The starting design is a 64-residue minibinder with three helices, modelled against YddM, a putative HTH-type transcriptional regulator from Brevundimonas.

Target sequence: MTKMTAPTHPGEIIRDHILPAFGLTIVSAAEALGVARPGFNTMLNGKRALTHEMALKIEALTGVSAEMLTNAQNEYDLAEARARKREIVAGIKKLQPIAA

Starting binder sequence: SATVDEIVRMIANEMQEDVRRDEVDDERIKALAEKYAKKHGKEKLAEVIKKGVKSEVRRRLAAQ

Computed backbone of the complex, before any changes:
Amino acid sequence: MTKMTAPTHPGEIIRDHILPAFGLTIVSAAEALGVARPGFNTMLNGKRALTHEMALKIEALTGVSAEMLTNAQNEYDLAEARARKREIVAGIKKLQPIAA
Amino acid sequence: SATVDEIVRMIANEMQEDVRRDEVDDERIKALAEKYAKKHGKEKLAEVIKKGVKSEVRRRLAAQ
């Protein structure tokens, strides 16, 4: 049976693994990316979504693809929403497709 | 040299039987990520590779 941990917010992946791999601090990374440090730090702490624009900047800086980073954000968001699935889908009845 | 994305796909492909059997395990992903990261000169990115493999494997599991 499959045994995998929950998805990690891409901000935490960048903060804990990507930046250190390139010898970057939060300050030097924000400078290299041309972004304001407070908003960057908020994203790195997983409190704000990684945007497509930021993903492209990080790809340009590090070579880690924007696709990988944005996929991670999507998976994190969906996993978090699934934890609230009962509330989100309350009252929705599944339909069947019509016959071709 | 292989990119992180290419390494992730190599590992996911090697694990295709694990995916088919629904027997995917974090420890095996970790071991393969470390092995391939070392082989391709990307040891400092091993955890990024591991997370990428988990993402790819989740997508493949959802598709079967």

All structures and outcomes here come from computation, so they are plausible predictions that no measurement has confirmed.

Helix 3 of the binder provides most of the interface, running past target His17, Ile18 and Ile13 and presenting its own Ser55, Arg58 and Arg59 to target Glu75. Binder residues 22 to 26, leading from a loop into helix 2, hydrogen-bond to the target's N-terminal tail, Met1 to Thr5, while several binder side chains gather around target Met4. Helix 1 meets target Ser65 and Met68. This is the first working design, and each mutant is made from and compared with the working design of the moment.

## Mutant 1: Glu23Tyr

With Glu23Tyr, in the binder loop before helix 2, predicted binding is essentially unchanged. The glutamate only grazes target Met1 and Thr2, whereas the tyrosine rests against Met1. However, binder Asp22 loses its backbone hydrogen bond to that methionine, so gain and loss may cancel. The substitution is not kept.

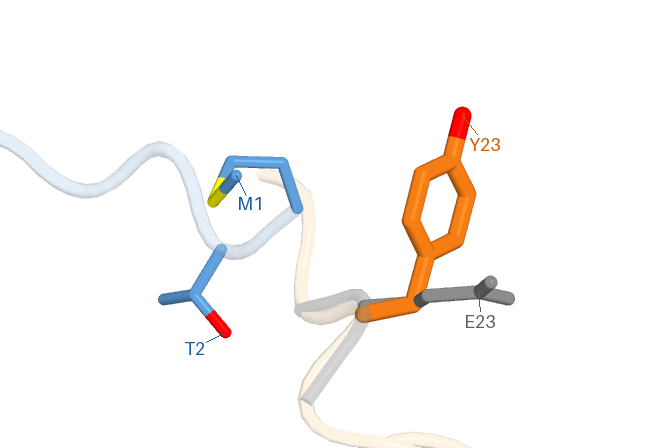
Glu23Tyr beside target Met1 and Thr2, with the old side chain in gray, the new one in orange and target residues in blue. Throughout, dashed lines are the polar contacts of just the one model drawn; the text goes by what most predictions agree on, which may be fewer bonds.

## Mutant 2: Lys35Glu and Val57Leu

Pairing Lys35Glu in helix 2 with Val57Leu in helix 3 is computed to be favorable. Position 35 has no persistent contact with the target in either form, and the leucine gives up the valine's packing against target Met4. The contacts do not explain the gain, and neither substitution can be credited alone. Both enter the working design.

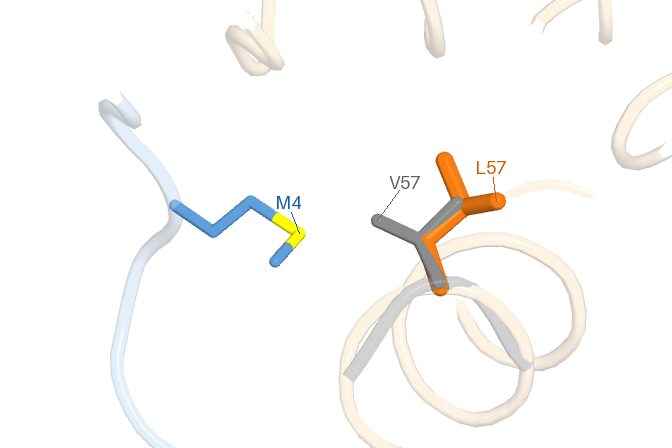
Val57Leu shown with target Met4.

## Mutant 3: Glu47Leu

Glu47Leu, early in helix 3, is predicted to diminish binding sharply. Both side chains lie against target His17, so no lost contact accounts for this. Perhaps a carboxylate suits the polar imidazole and surrounding water better than a hydrocarbon does. The binder keeps Glu47.

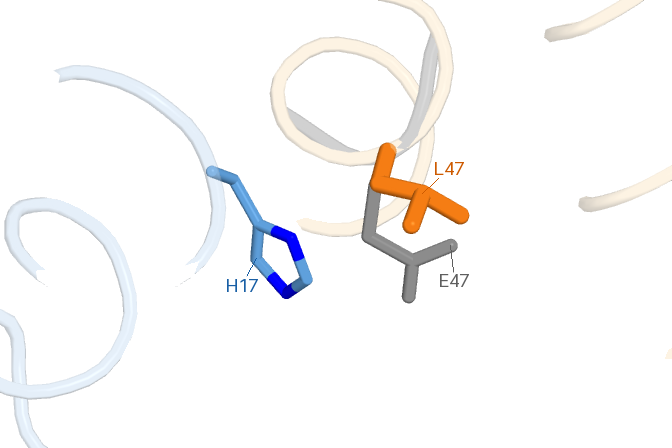
Glu47Leu next to target His17.

## Mutant 4: Val24Tyr and Lys54Val

Predicted binding is reduced by Val24Tyr in the loop together with Lys54Val in helix 3. The tyrosine contacts target Lys3 and Met4 but lacks the earlier backbone hydrogen bond to Lys3, and valine cannot replace the lysine's bond to target Thr5. Binder Asp22 also trades hydrogen bonds with target Met1 and Thr2 for a salt bridge to Lys3. Either substitution could be unsettling the tail, and both are dropped.

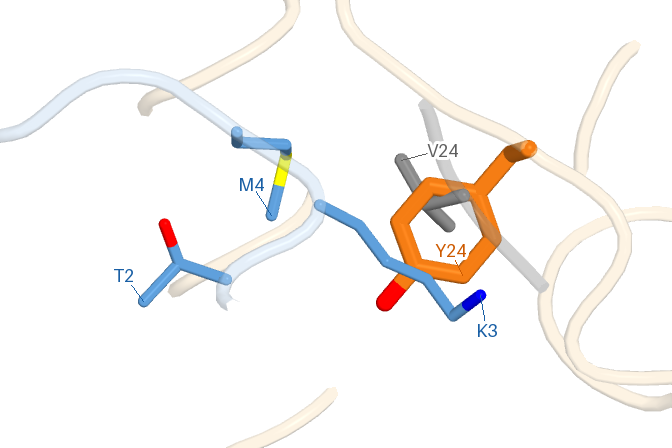
Val24Tyr alongside target Thr2, Lys3 and Met4.

## Mutant 5: Asp26Trp

Asp26Trp, near the start of helix 2, is computed to be strongly unfavorable. The aspartate pairs its backbone with target Lys3 and hydrogen-bonds to both the backbone and side chain of target Thr5. Tryptophan retains only the contact with target Met4, and binder Asp22 loses bonds to the tail as well. Added bulk seems a poor replacement for this polar network, so Asp26 stays.

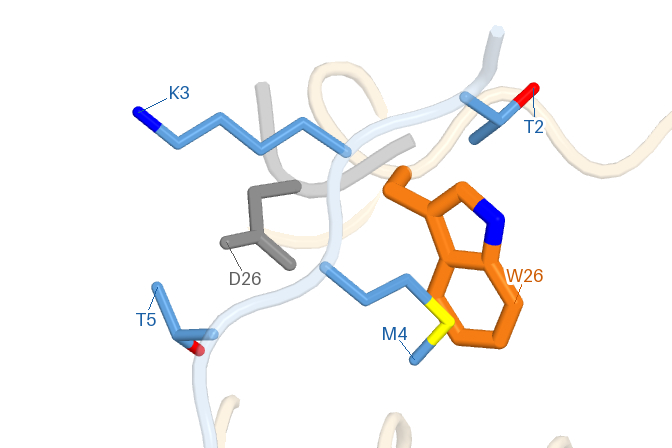
Asp26Trp with target Thr2, Lys3, Met4 and Thr5.

## Mutant 6: Lys51Glu and Gly52Phe

Lys51Glu and Gly52Phe, neighbors in helix 3, are together predicted to boost binding. Despite its reversed charge, position 51 still hydrogen-bonds to target Thr8 and touches Ile13. Where glycine hardly reaches target Met68, phenylalanine covers Val64, Met68 and Leu69.

Binder Asp5 and Val8 replace Val4 against that methionine. Binder Arg58 gains a bond to the backbone of target Ala6, while binder Arg59 loses its salt bridge to target Glu75. Burial of the hydrophobic patch is the likeliest benefit, though this mutant cannot separate the substitutions. Both are carried forward.

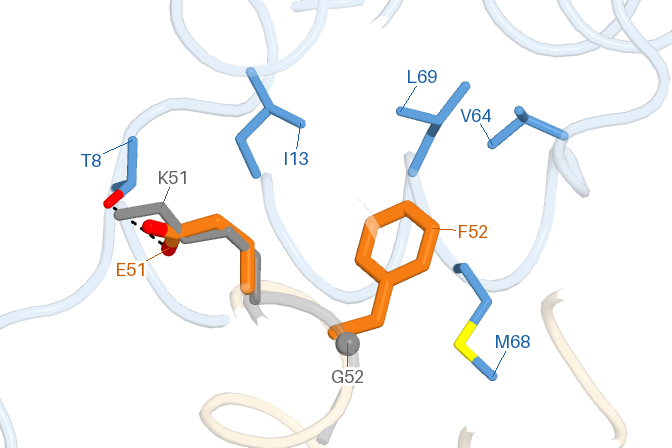
Lys51Glu and Gly52Phe with target Thr8, Ile13, Val64, Met68 and Leu69.

## Mutant 7: Asp22Val

The loop substitution Asp22Val is far inferior by the score. In the working design, the aspartate pairs its backbone with target Met1 and Thr2 and makes further hydrogen bonds to Thr2. The mutant cannot be placed reliably on the target, so its contacts are unknown. A nonpolar, beta-branched residue may distort this loop, and it is not adopted.

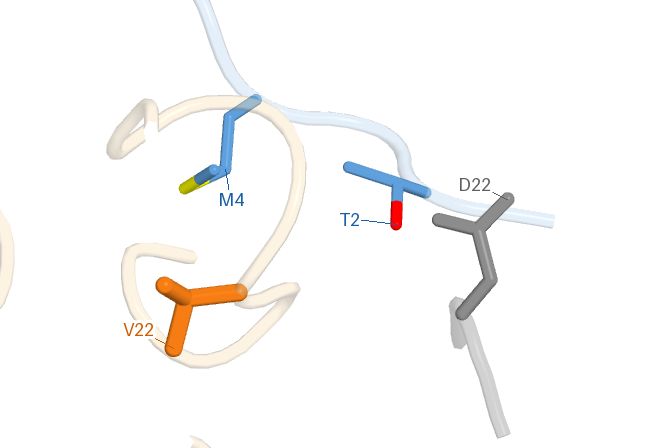
Asp22Val superimposed on the working design's pose, near target Thr2 and Met4.

## Mutant 8: Asp26Trp

Asp26Trp, now in the design carrying Glu51 and Phe52, again greatly reduces predicted binding. This time no dependable binding arrangement emerges. The aspartate's bonds to target Lys3 and Thr5 apparently still matter with the hydrophobic patch covered, and the working design stands.

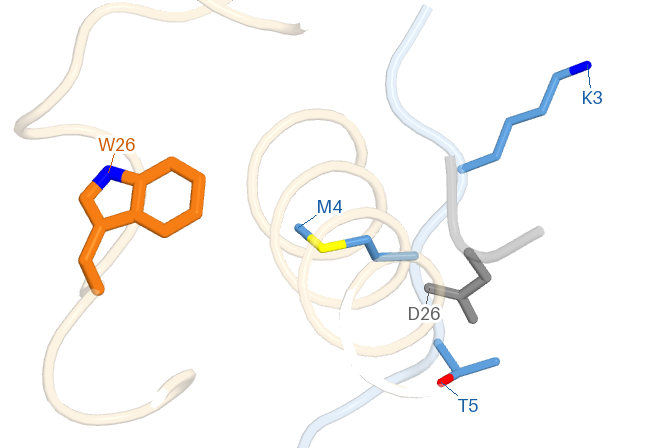
Asp26Trp overlaid on the working design's pose, with target Lys3, Met4 and Thr5.

## Mutant 9: Val24Ser

Val24Ser, in the loop, is computed to be highly unfavorable. Valine nestles against target Thr2 and Met4 while its backbone bonds to Thr2 and Lys3; with serine, the binder's placement is uncertain. Serine could in principle make the same backbone bonds, which suggests that valine's compact nonpolar side chain helps hold them in register. Val24 is retained.

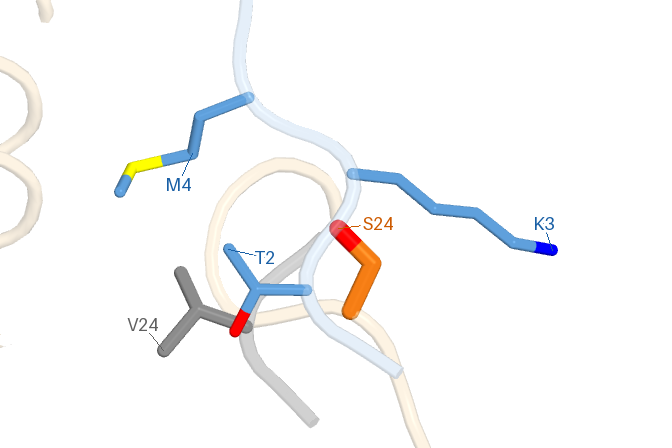
Val24Ser mapped onto the working design's pose, beside target Thr2, Lys3 and Met4.

## Mutant 10: Glu47Tyr and Ser55His

The helix 3 pair Glu47Tyr and Ser55His is inferior by the score. Tyrosine stays against target His17, and histidine preserves the serine's hydrogen bond to target Glu75 while adding packing with Asn71 and Glu75. Some packing is gained elsewhere, but binder Asp22 and Arg58 lose bonds to the backbone of target Met1 and Ala6, respectively. The larger side chains may shift the binder's seating. Neither is kept.

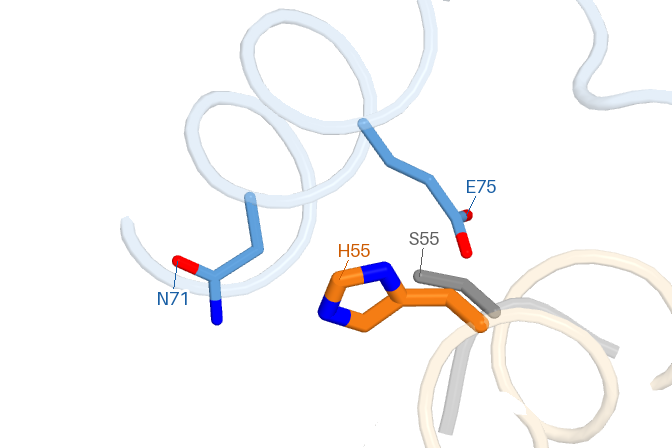
Ser55His with target Asn71 and Glu75.

## Mutant 11: Asp25Phe and Leu57Phe

Asp25Phe in the loop and Leu57Phe in helix 3 are predicted to diminish binding severely. The original residues merely brush target Lys3 and Met4, respectively, and the mutant has no trustworthy placement from which to read new contacts. Either ring might crowd the tail, but the cause is unresolved. Both are discarded.

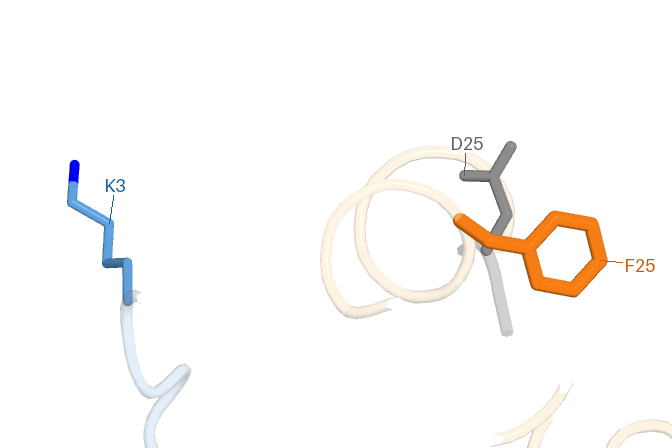
Asp25Phe shown with target Lys3.

## Mutant 12: Ser55Arg

With Ser55Arg in helix 3, predicted binding is greatly reduced. Serine hydrogen-bonds to target Glu75, while arginine forms a salt bridge there and reaches the backbone of target Thr8 and Ala72. That looks attractive locally, but helix 1 repacks against target Met68, and binder Asp22 loses its backbone pairing with target Met1 and Thr2. Accommodating the long side chain probably strains the wider fit, and Ser55 remains.

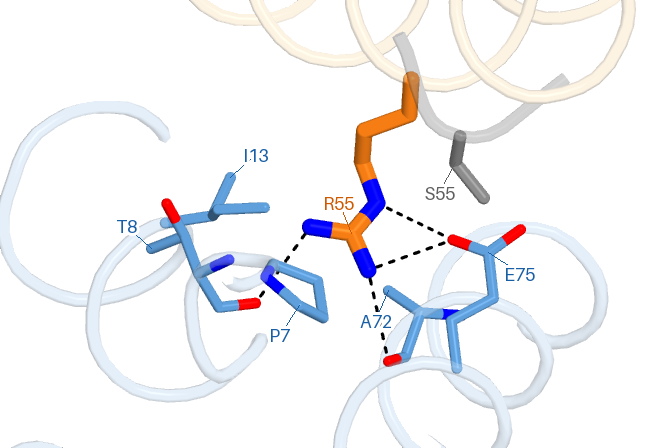
Ser55Arg among target Pro7, Thr8, Ile13, Ala72 and Glu75.

## Mutant 13: Glu23Lys and Phe52Ile

Combining Glu23Lys in the loop with Phe52Ile in helix 3 is computed to be very unfavorable. Position 23 loses an already marginal contact with the tail. Isoleucine holds target Met68 but misses Val64 and Leu69, and binder Lys44 leaves target Ala21. Poorer coverage of the hydrophobic patch is a plausible cause, although the charge reversal may contribute. The pair is set aside.

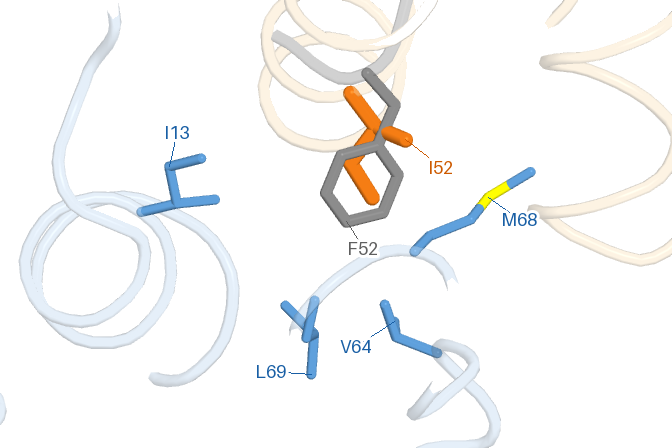
Phe52Ile with target Ile13, Val64, Met68 and Leu69.

## Mutant 14: Asp26Glu

Predicted binding is improved by Asp26Glu in helix 2. Glutamate keeps the hydrogen bonds to the backbone and side chain of target Thr5, and now packs against Thr5 as well as Met4. Binder residues 24 and 26 both lose their backbone pairing with target Lys3, so those bonds appear dispensable here. The extra methylene may let the carboxylate reach Thr5 more comfortably. Glu26 joins the working design.

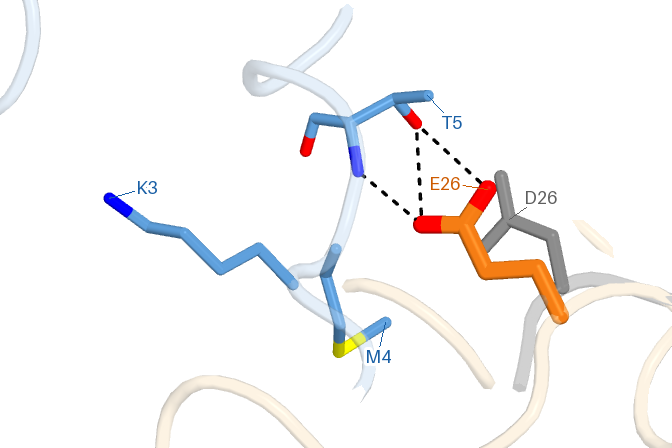
Asp26Glu beside target Lys3, Met4 and Thr5.

## Mutant 15: Glu26Arg and Lys54Leu

The mutant with Glu26Arg in helix 2 and Lys54Leu in helix 3 is much inferior by the score. Both original residues touch target Met4 and hydrogen-bond to Thr5, and without them no convincing complex is obtained. Replacing both of these partners at once probably releases the tail. The working design is left as it is.

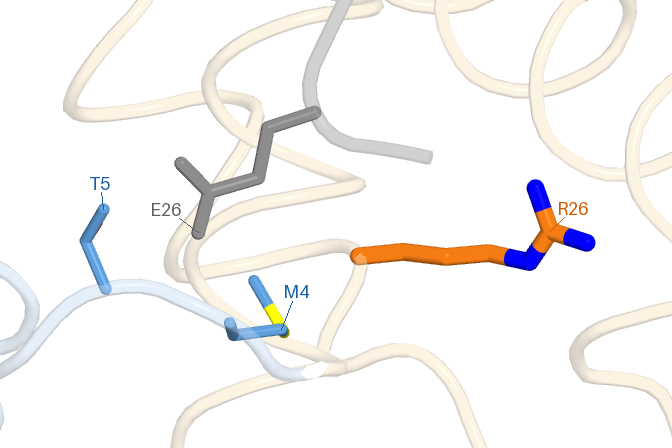
Glu26Arg placed on the working design's pose, with target Met4 and Thr5.

## Mutant 16: Asp22Gly and Glu26His

Asp22Gly in the loop with Glu26His in helix 2 is predicted to diminish binding. By now Asp22 only skims target Met1, so glycine removes little direct contact, though it may loosen the loop. Histidine scarcely reaches target Thr5, where glutamate is hydrogen-bonded, and binder Lys54 loses its own bond to that threonine. This fits a preference for a carboxylate at position 26 without isolating it. Neither substitution is retained.

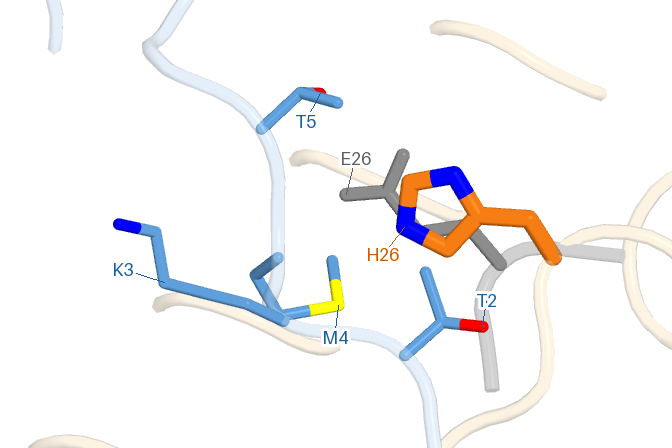
Glu26His with target Thr2, Lys3, Met4 and Thr5.

## Mutant 17: Asp5Met and Leu45Asp

Asp5Met in helix 1 plus Leu45Asp in the loop before helix 3 is computed to be strongly unfavorable. Methionine touches target Ser65 and Met68 but forfeits the hydrogen bond to Ser65. Aspartate loses most of the leucine's contact with target Ala21, from which binder Lys44 also withdraws. Each change looks mismatched, offering a nonpolar group to a hydroxyl or a charge to a methyl. Both are rejected.

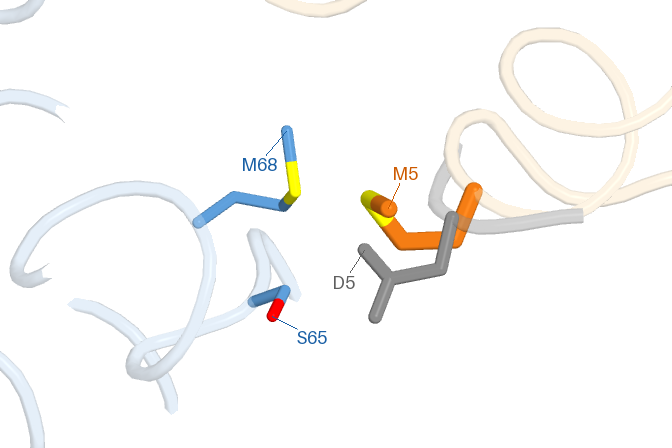
Asp5Met next to target Ser65 and Met68.

## Mutant 18: Phe52Val

Phe52Val in helix 3 sharply reduces predicted binding. Like isoleucine earlier, valine reaches target Met68 but neither Val64 nor Leu69, and binder Lys44 again parts from target Ala21. This single substitution isolates position 52 and supports the inference that a broad ring is needed to span the patch. Phe52 stays.

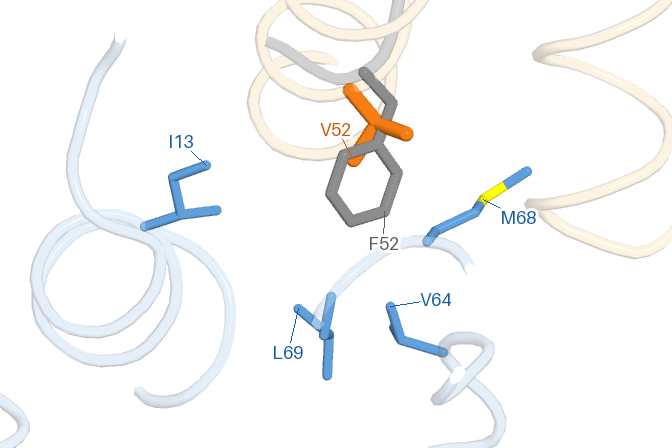
Phe52Val with target Ile13, Val64, Met68 and Leu69.

## Mutant 19: Asp22Ser and Glu51Ile

Together, Asp22Ser in the loop and Glu51Ile in helix 3 are inferior by the score. Serine loses a faint contact with target Met1. Isoleucine remains against target Ile13, but its side chain cannot hydrogen-bond to Thr8. Binder Val48 also separates from target Ile18, and binder Arg58 loses its bond to target Ala6. Since lysine and glutamate both bond to Thr8, polarity may matter more than charge at position 51. Neither substitution is kept.

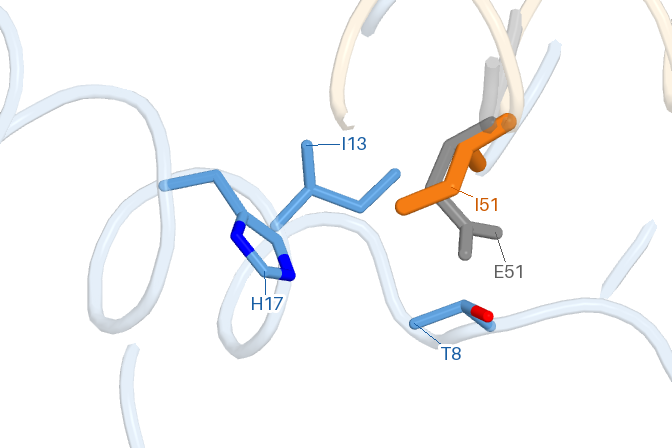
Glu51Ile with target Thr8, Ile13 and His17.

## The final design

The best design is mutant 14, which carries Asp26Glu, Lys35Glu, Lys51Glu, Gly52Phe and Val57Leu. Its predicted binding is greatly improved over the start, and its interface is modelled with confidence.

Final binder sequence: SATVDEIVRMIANEMQEDVRRDEVDEERIKALAEEYAKKHGKEKLAEVIKEFVKSELRRRLAAQ

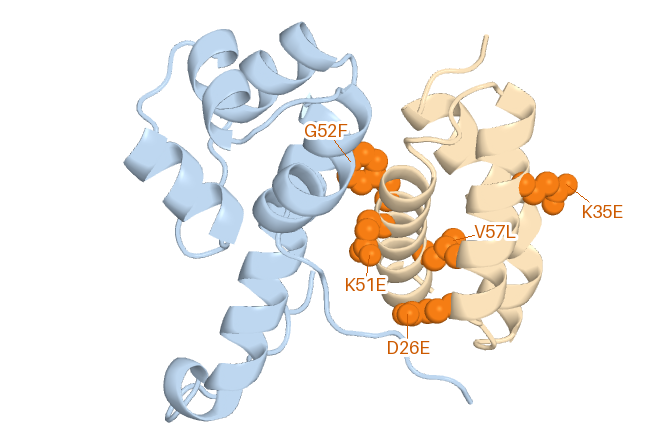
The final complex, with the target in pale blue, the binder in pale orange and side chains that differ from the start as orange spheres.

## What this target wants from a binder

The predictions favor a binder that both covers the target's hydrophobic patch at Val64, Met68 and Leu69 and holds its N-terminal tail. The patch is best served by phenylalanine at binder position 52, where smaller branched residues fall short. The tail is best served by a carboxylate at position 26, preferably glutamate, sharing target Thr5 with binder Lys54 and Arg58, while binder Val24 sits against target Met4.

Around these anchors, the predictions favor glutamate at binder position 47 beside target His17, a small serine at 55 facing target Glu75, and aspartate over valine at 22. Evidence from paired substitutions, which is less certain, supports hydrogen-bonding side chains at 51 and 5 for target Thr8 and Ser65, and a nonpolar one at 45 for target Ala21.

They disfavor bulky replacements at binder positions 26 and 55, and generally the exchange of polar interface residues for hydrophobic ones. Extra local contacts are no guarantee of better predicted binding, particularly when the rest of the interface has to move to make room for them.